A nanobody against a fungal PBDC1 homolog

The starting design is a 125-residue nanobody that sits against a helical face of a fungal PBDC1 homolog and the loops beside it. Nothing here is measured in the lab: structures and outcomes alike are computed predictions.

Target: MSLTQQIDPDNVPNYEDMEKQFAVKAVQHMTVYWSILEKLPGSRLRLTRLDDQIFEHFKREFPDFDPAQELDEDAMKSKQGKEKWRKFSMAYEKGDNKIEDYNFGTMLRKSPKTEYGEKETIFAVRMQFYAIEIARNRAGLNDWIYENAQKEQKKS

Starting nanobody: QVQLVESGGGSVQAGGSLRLSCAASGSDIIGLTMGWFRQAPGKEREGVAALLSVSGSTYYANSVKGRFTVSLDNAKNTVYLQMNSLKPEDTALYYCAAANNPFDPSLSPSSYDYWGQGTQVTVSA

Predicted structure:
Amino acid sequence: MSLTQQIDPDNVPNYEDMEKQFAVKAVQHMTVYWSILEKLPGSRLRLTRLDDQIFEHFKREFPDFDPAQELDEDAMKSKQGKEKWRKFSMAYEKGDNKIEDYNFGTMLRKSPKTEYGEKETIFAVRMQFYAIEIARNRAGLNDWIYENAQKEQKKS
Amino acid sequence: QVQLVESGGGSVQAGGSLRLSCAASGSDIIGLTMGWFRQAPGKEREGVAALLSVSGSTYYANSVKGRFTVSLDNAKNTVYLQMNSLKPEDTALYYCAAANNPFDPSLSPSSYDYWGQGTQVTVSA
């Protein structure tokens, strides 16, 4: 299922149920990721078999990106931003660099400093998620999630 | 670089049980998706079970549902396949597999990056 695919509400007998299914799958992915970060420090986590390649590709194409900063949602949703991210994602569509879920949906925190929340979360394509979260993890910016989970485990 | 070593295979009569083990090294399995596959002579490799190691969520092929149970032991970095009520059609070489995609368990062999060498299970009538 591709995030770039437009939903045609006139051709779906239950458009609300279809939209809920996309959101449910993105929320399921988000929930799994959060569980992983609570059990393994992000700085020690691999998200794909191509993490090194994705990290270098991301730095090359987005040299001004600072993983510690809040995402610029407007820039990402702009015409130029969408085209740049589409080009980035297509590098992983097929061949030896194929990532099976490269264009699936997920949820992405605007900032590495917060938990997931209604105001703190945006919908993203999996390749946006991989590029950004690999950078956050390698910078150690998600390790607090593991540390907090360890403290809560000891209280119980 | 993940290495997987299966054990626990053998011969058993129909109706019997076996427990397969898959010991992982080179990486912590908590961040991996784990799968069990099997291949009978002259047939294609097929998915039997998959496990999201972080959550413990499990998925089974219809042919083994209710009879097979996959589980994990994080301290031993090991995944198990408990096979009960075995049938002659369960006879196969059983493989453990792992994927660096920790989010989406799959019964498709193409979704897995690392493979063990297999352990033989033979079920006689």

Residues are numbered sequentially along each chain, not by an antibody scheme. CDR3 makes most of the contacts. Its F103 lies among the target's H29, V32, Y33, I36 and F129, while P102 rests on I36 and L47, N100 meets T48, and D104 sits between D101 and R126. From CDR1, I30 reaches the target's K39 and L40, and from CDR2, V54 leans on I36. Each round modifies the best design so far, called the parent.

Round 1. F103W enlarges the CDR3 ring that lies against the target's H29, V32, Y33, I36 and F129. The variant is a poorer predicted binder and is dropped. It has no reliably modelled pose, so any explanation is tentative, but the indole may be too bulky for this largely hydrophobic pocket.

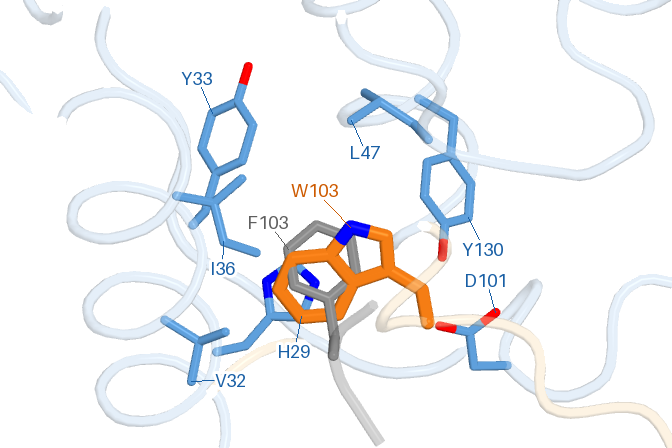
F103W is shown with the old side chain in gray, the new one in orange, and target residues including H29, V32, Y33 and I36 in blue. Dashes in these pictures mark polar contacts in a single prediction; a bond that most other predictions lack is treated as absent in the text.

Round 2. F103Y adds a hydroxyl to the same ring, in the same pocket. This is predicted to be damaging, and the starting design remains the parent. The placement of the nanobody is again uncertain. Burying a hydroxyl without a hydrogen-bond partner is costly, which could be the trouble here.

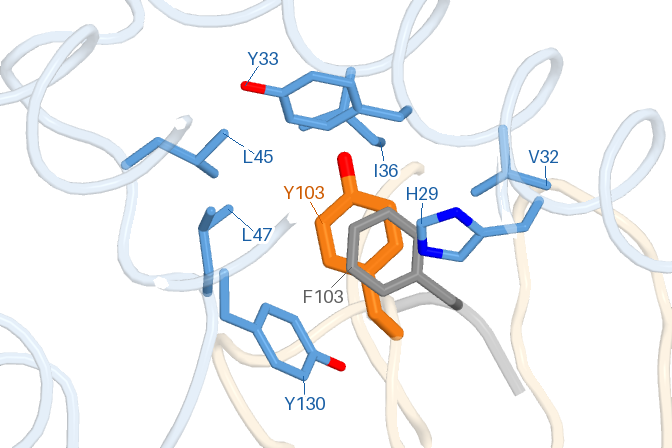
F103Y is shown with target residues including H29, V32, Y33 and Y130.

Round 3. L32Y changes a CDR1 residue with no persistent target contact, and D104N neutralizes a CDR3 aspartate that forms a salt bridge with the target's R126 but also lies near its D101. The pair makes a far better predicted binder, which becomes the parent. N104 gives up the salt bridge and hydrogen-bonds to D101, the nanobody's Y32 has no regular partner, and its D28 now rests against the target's L40. Relief of repulsion between the two aspartates is a plausible reason, though neither substitution can be credited alone.

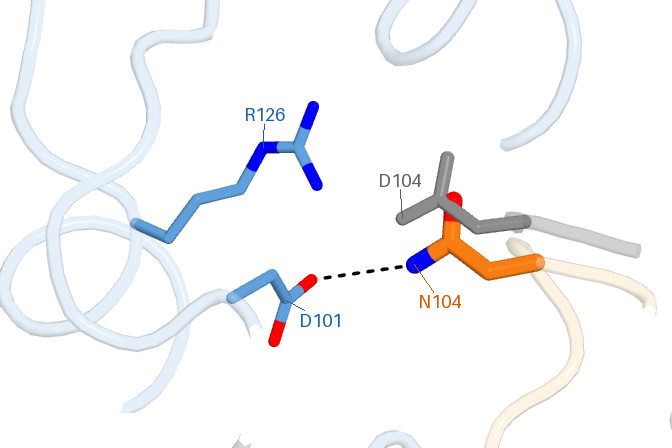
D104N is shown with the target's D101 and R126.

Round 4. P102V replaces the CDR3 proline that rests on the target's I36 and L47. The predicted binder is much poorer, so proline stays. No dependable pose emerges. Valine is similarly small and hydrophobic, which suggests that proline's particular shape, or its restraint of the loop backbone, is what matters.

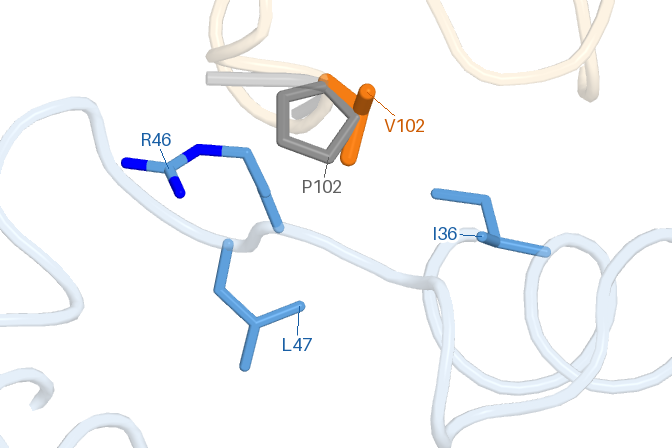
P102V is shown with the target's I36, R46 and L47.

Round 5. N100I replaces a CDR3 asparagine that, in this parent, only grazes the target loop from R46 to R49. The substitution is predicted to be strongly advantageous and is carried forward. I100 settles against R46, T48 and R49, and the nanobody's Y32 and Y114 both gain hydrogen bonds to R46. Although this loop is polar, the arginine stems and the threonine methyl offer nonpolar surface. Isoleucine probably exploits it and may help position R46 for the tyrosines.

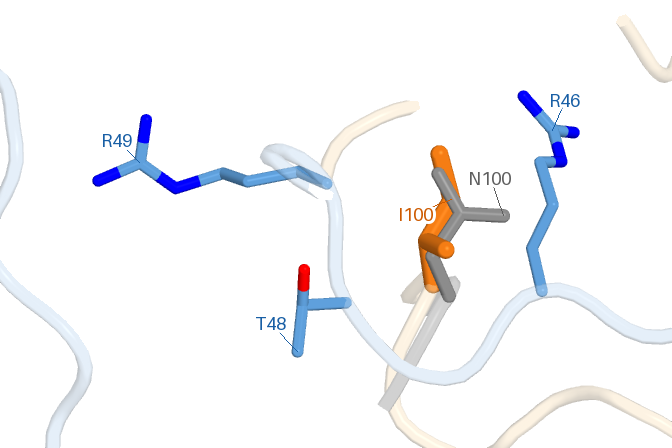
N100I is shown with the target's R46, T48 and R49.

Round 6. T58A trims a CDR2 residue that makes no lasting contact with the target. The result is a better predicted binder and the new parent. A58 does not engage the target either, and the nanobody's I30 loses its contact with L40. The contacts do not explain the gain.

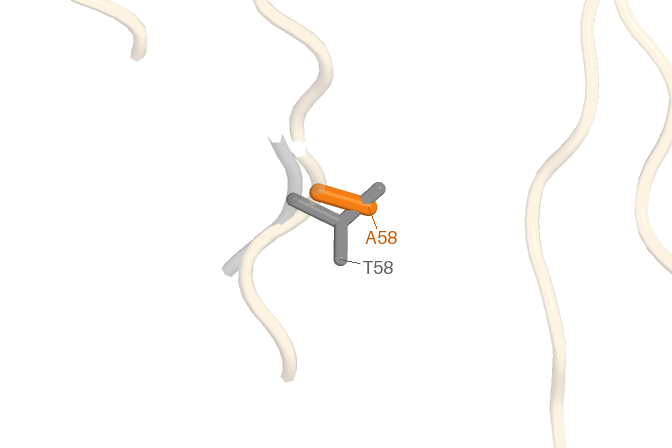
T58A is shown, with no target residue near enough to draw.

Round 7. Y32N replaces the CDR1 tyrosine that now hydrogen-bonds to the target's R46. This gives a poorer predicted binder, and tyrosine is retained. N32 makes no consistent contact, presumably because it is too short to reach. The nanobody's D28 gains a salt bridge to the target's R44 and I30 returns to L40, but these apparently do not compensate.

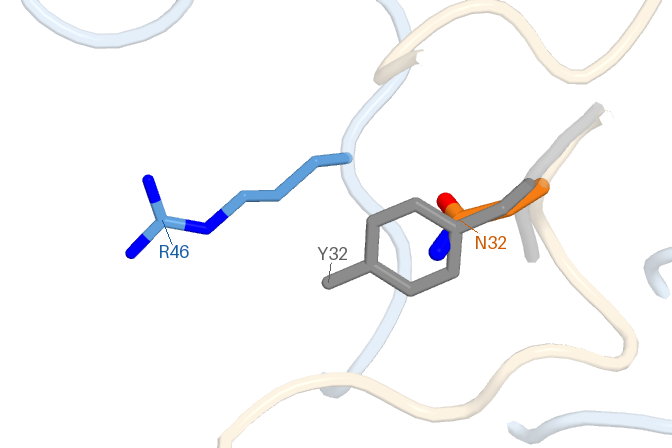
Y32N is shown with the target's R46.

Round 8. G31I adds a side chain where CDR1 just brushes the target's L40, L45 and R46, while Y32S removes the tyrosine bonded to R46. Together they are predicted to be severely damaging, and neither is kept. I31 does contact the target's I36 and L40, but S32 finds no stable partner. Losing the tyrosine probably contributes, as in round 7. Replacing glycine may also strain the loop, though the two effects cannot be separated.

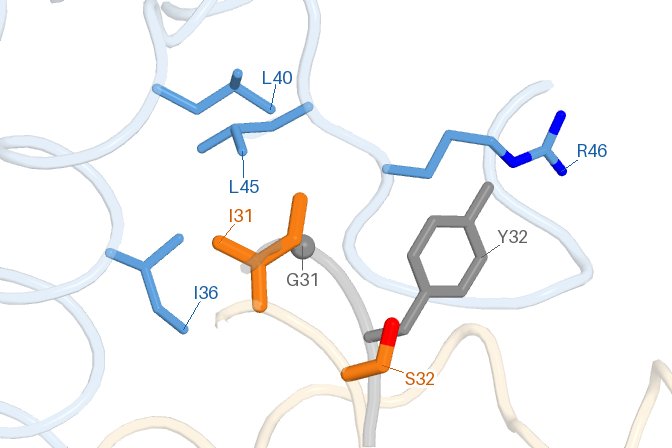
G31I and Y32S are shown with the target's I36, L40, L45 and R46.

Round 9. P102W puts a large aromatic in place of the proline on the target's I36 and L47. Predicted binding is far poorer, and the parent stands. W102 touches the target's H29, V32, Y33, I36, L47 and F129 and hydrogen-bonds to the L47 backbone, but the nanobody shifts. Its I30 regains L40, while F103 loses Y33 and L47, and L52 of CDR2 loses V32. Tryptophan seems to intrude on its neighbor's pocket and, like valine, lacks proline's backbone restraint. A residue can gain contacts at the expense of the whole interface.

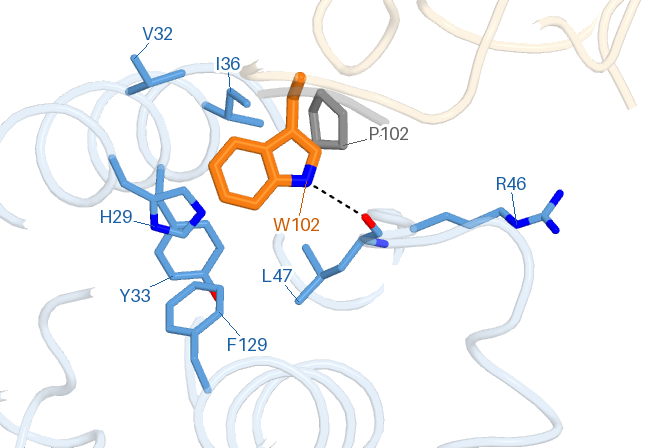
P102W is shown with target residues including Y33, I36, L47 and F129.

Round 10. N104R brings a positive charge to the CDR3 position that hydrogen-bonds to the target's D101. The variant is a much poorer predicted binder and is set aside. R104 forms a salt bridge with the target's E100 instead, and the nanobody's F103 picks up I36. Arginine may overshoot D101 and sit uncomfortably near the target's R126. With both charges nearby, a short neutral amide appears to fit best.

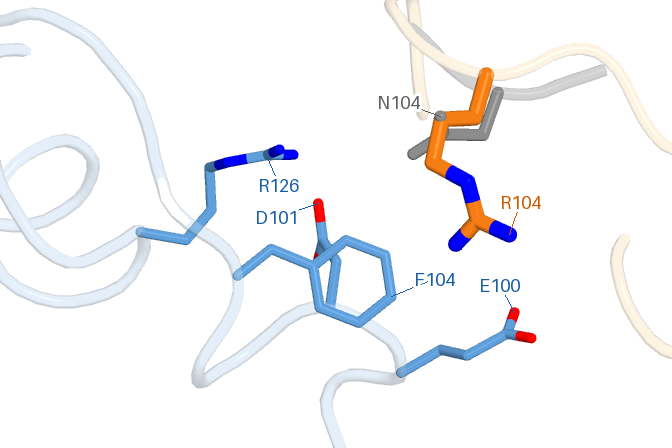
N104R is shown with the target's E100, D101, F104 and R126.

Round 11. V54E changes a CDR2 valine that lies against the target's S35, I36 and K39, with a backbone hydrogen bond to K39. It is predicted to be tolerated, with no real gain, so valine stays. E54 keeps the backbone bond, contacts V32, S35 and I36, and adds a hydrogen bond to S35 and a salt bridge to K39. The nanobody's I30 also touches L40 again. The new polar interactions may only repay the cost of stripping water from the carboxylate.

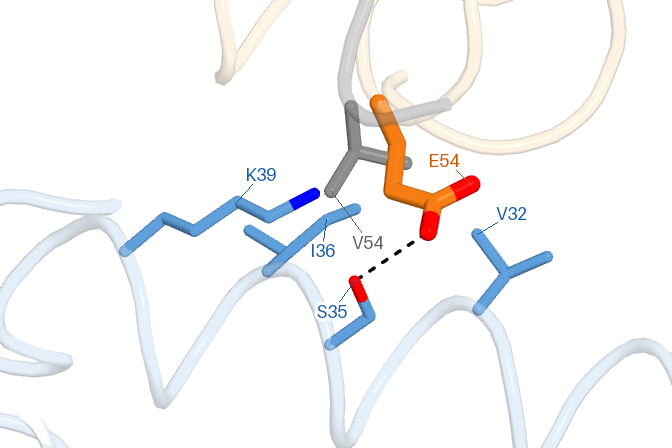
V54E is shown with the target's V32, S35, I36 and K39.

Round 12. F103I exchanges the ring, now surrounded by the target's H29, V32, Y33, L47, F129 and Y130, for a branched aliphatic group. Predicted binding is essentially unchanged, and the parent keeps phenylalanine. I103 holds on to H29, V32, Y33 and F129 but not L47 or Y130. Elsewhere, the nanobody's N104 gains a hydrogen bond to R126, and I30 meets L40. The pocket seems to need a nonpolar occupant of suitable size, aromatic or not.

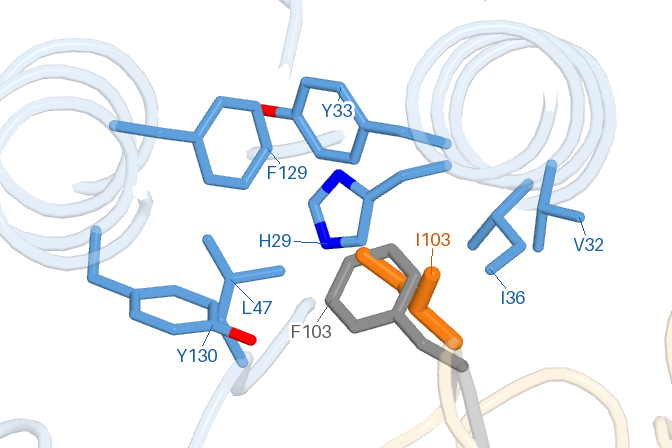
F103I is shown with target residues including H29, V32, Y33 and F129.

Round 13. D28L replaces the CDR1 aspartate resting on the target's L40, and F103Y adds a hydroxyl to the ring in the hydrophobic pocket. The combination is predicted to be very damaging and is discarded. L28 only skims the target's L40 and R44, while Y103 keeps H29, V32 and Y130 but loses Y33, L47 and F129. The tyrosine is a likely contributor given round 2, but the leucine's share is unknown.

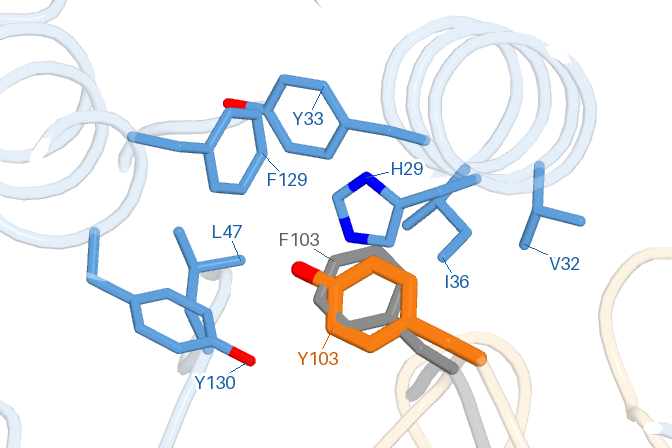
F103Y is shown with target residues including Y33, L47, F129 and Y130.

Round 14. V54K places a lysine where CDR2 meets the target's S35, I36 and K39. This makes a far poorer predicted binder, leaving the parent in place. The nanobody adopts a different pose, with K54 forming a salt bridge to the target's E93. Since glutamate is tolerated here, repulsion from K39 is a more likely cause than side-chain length.

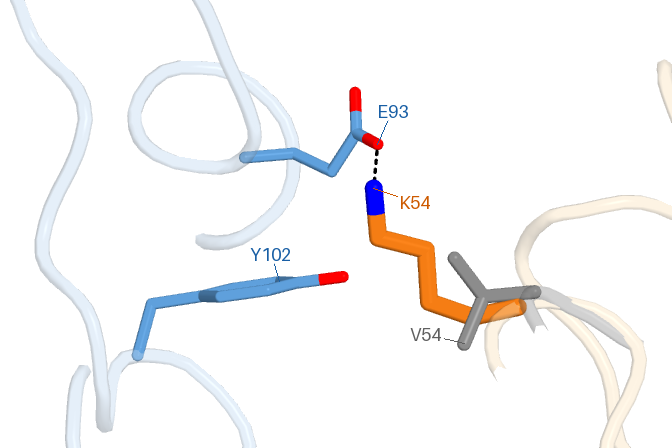
V54K is shown near the target's E93 and Y102, with the parent superimposed on the new pose.

Round 15. G31L adds bulk at the CDR1 glycine that lightly touches the target's L40, L45 and R46, and F103Y again alters the ring in the pocket around Y33 and F129. The pair is predicted to be heavily damaging and is not adopted. There is no trustworthy pose to interpret. Both designs that replace G31 fare badly, but each carries another suspect substitution, so a need for glycine is unproven.

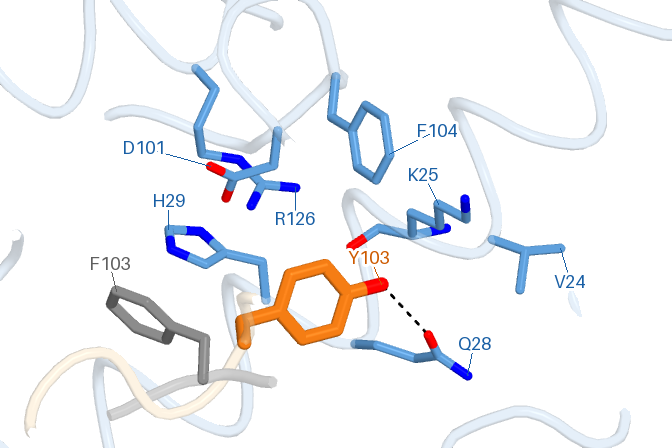
F103Y is shown with target residues including K25, Q28, H29 and R126.

The best design is the one from round 6, carrying L32Y, T58A, N100I and D104N. It is a far better predicted binder than the start, with a confidently modelled interface.

Final nanobody: QVQLVESGGGSVQAGGSLRLSCAASGSDIIGYTMGWFRQAPGKEREGVAALLSVSGSAYYANSVKGRFTVSLDNAKNTVYLQMNSLKPEDTALYYCAAAINPFNPSLSPSSYDYWGQGTQVTVSA

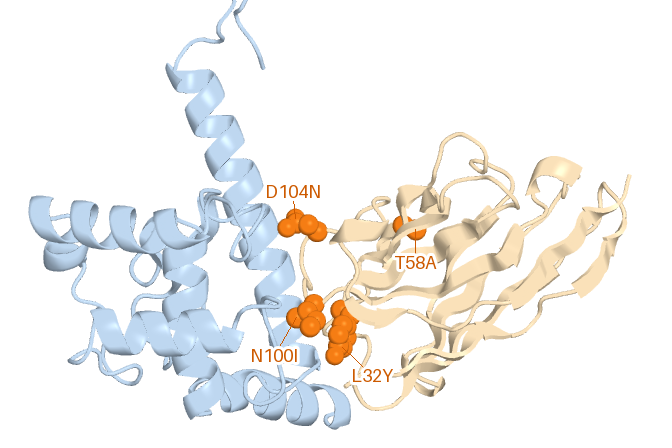
The final complex is shown with the target in pale blue, the nanobody in pale orange, and the side chains that differ from the start as orange spheres.

Against this target, the predictions favor a hydrophobic CDR3 core. Nanobody position 103 takes phenylalanine or isoleucine in the pocket formed by the target's H29, V32, Y33 and F129, with proline at 102 against I36 and L47. Isoleucine at 100 suits the target's R46, T48 and R49, and the nanobody's Y32, Y114 and framework Q1 all hydrogen-bond to R46. A neutral asparagine is favored at 104, facing the target's D101, and valine or glutamate at 54, beside its K39. Alanine at 58 helps for reasons the contacts do not reveal.

The predictions argue against tryptophan or tyrosine at nanobody position 103, valine or tryptophan at 102, short polar replacements for Y32, and a positive charge at 54 or 104. They also give little reason to pursue salt bridges for their own sake, since none of the variants that gain one improves on its parent.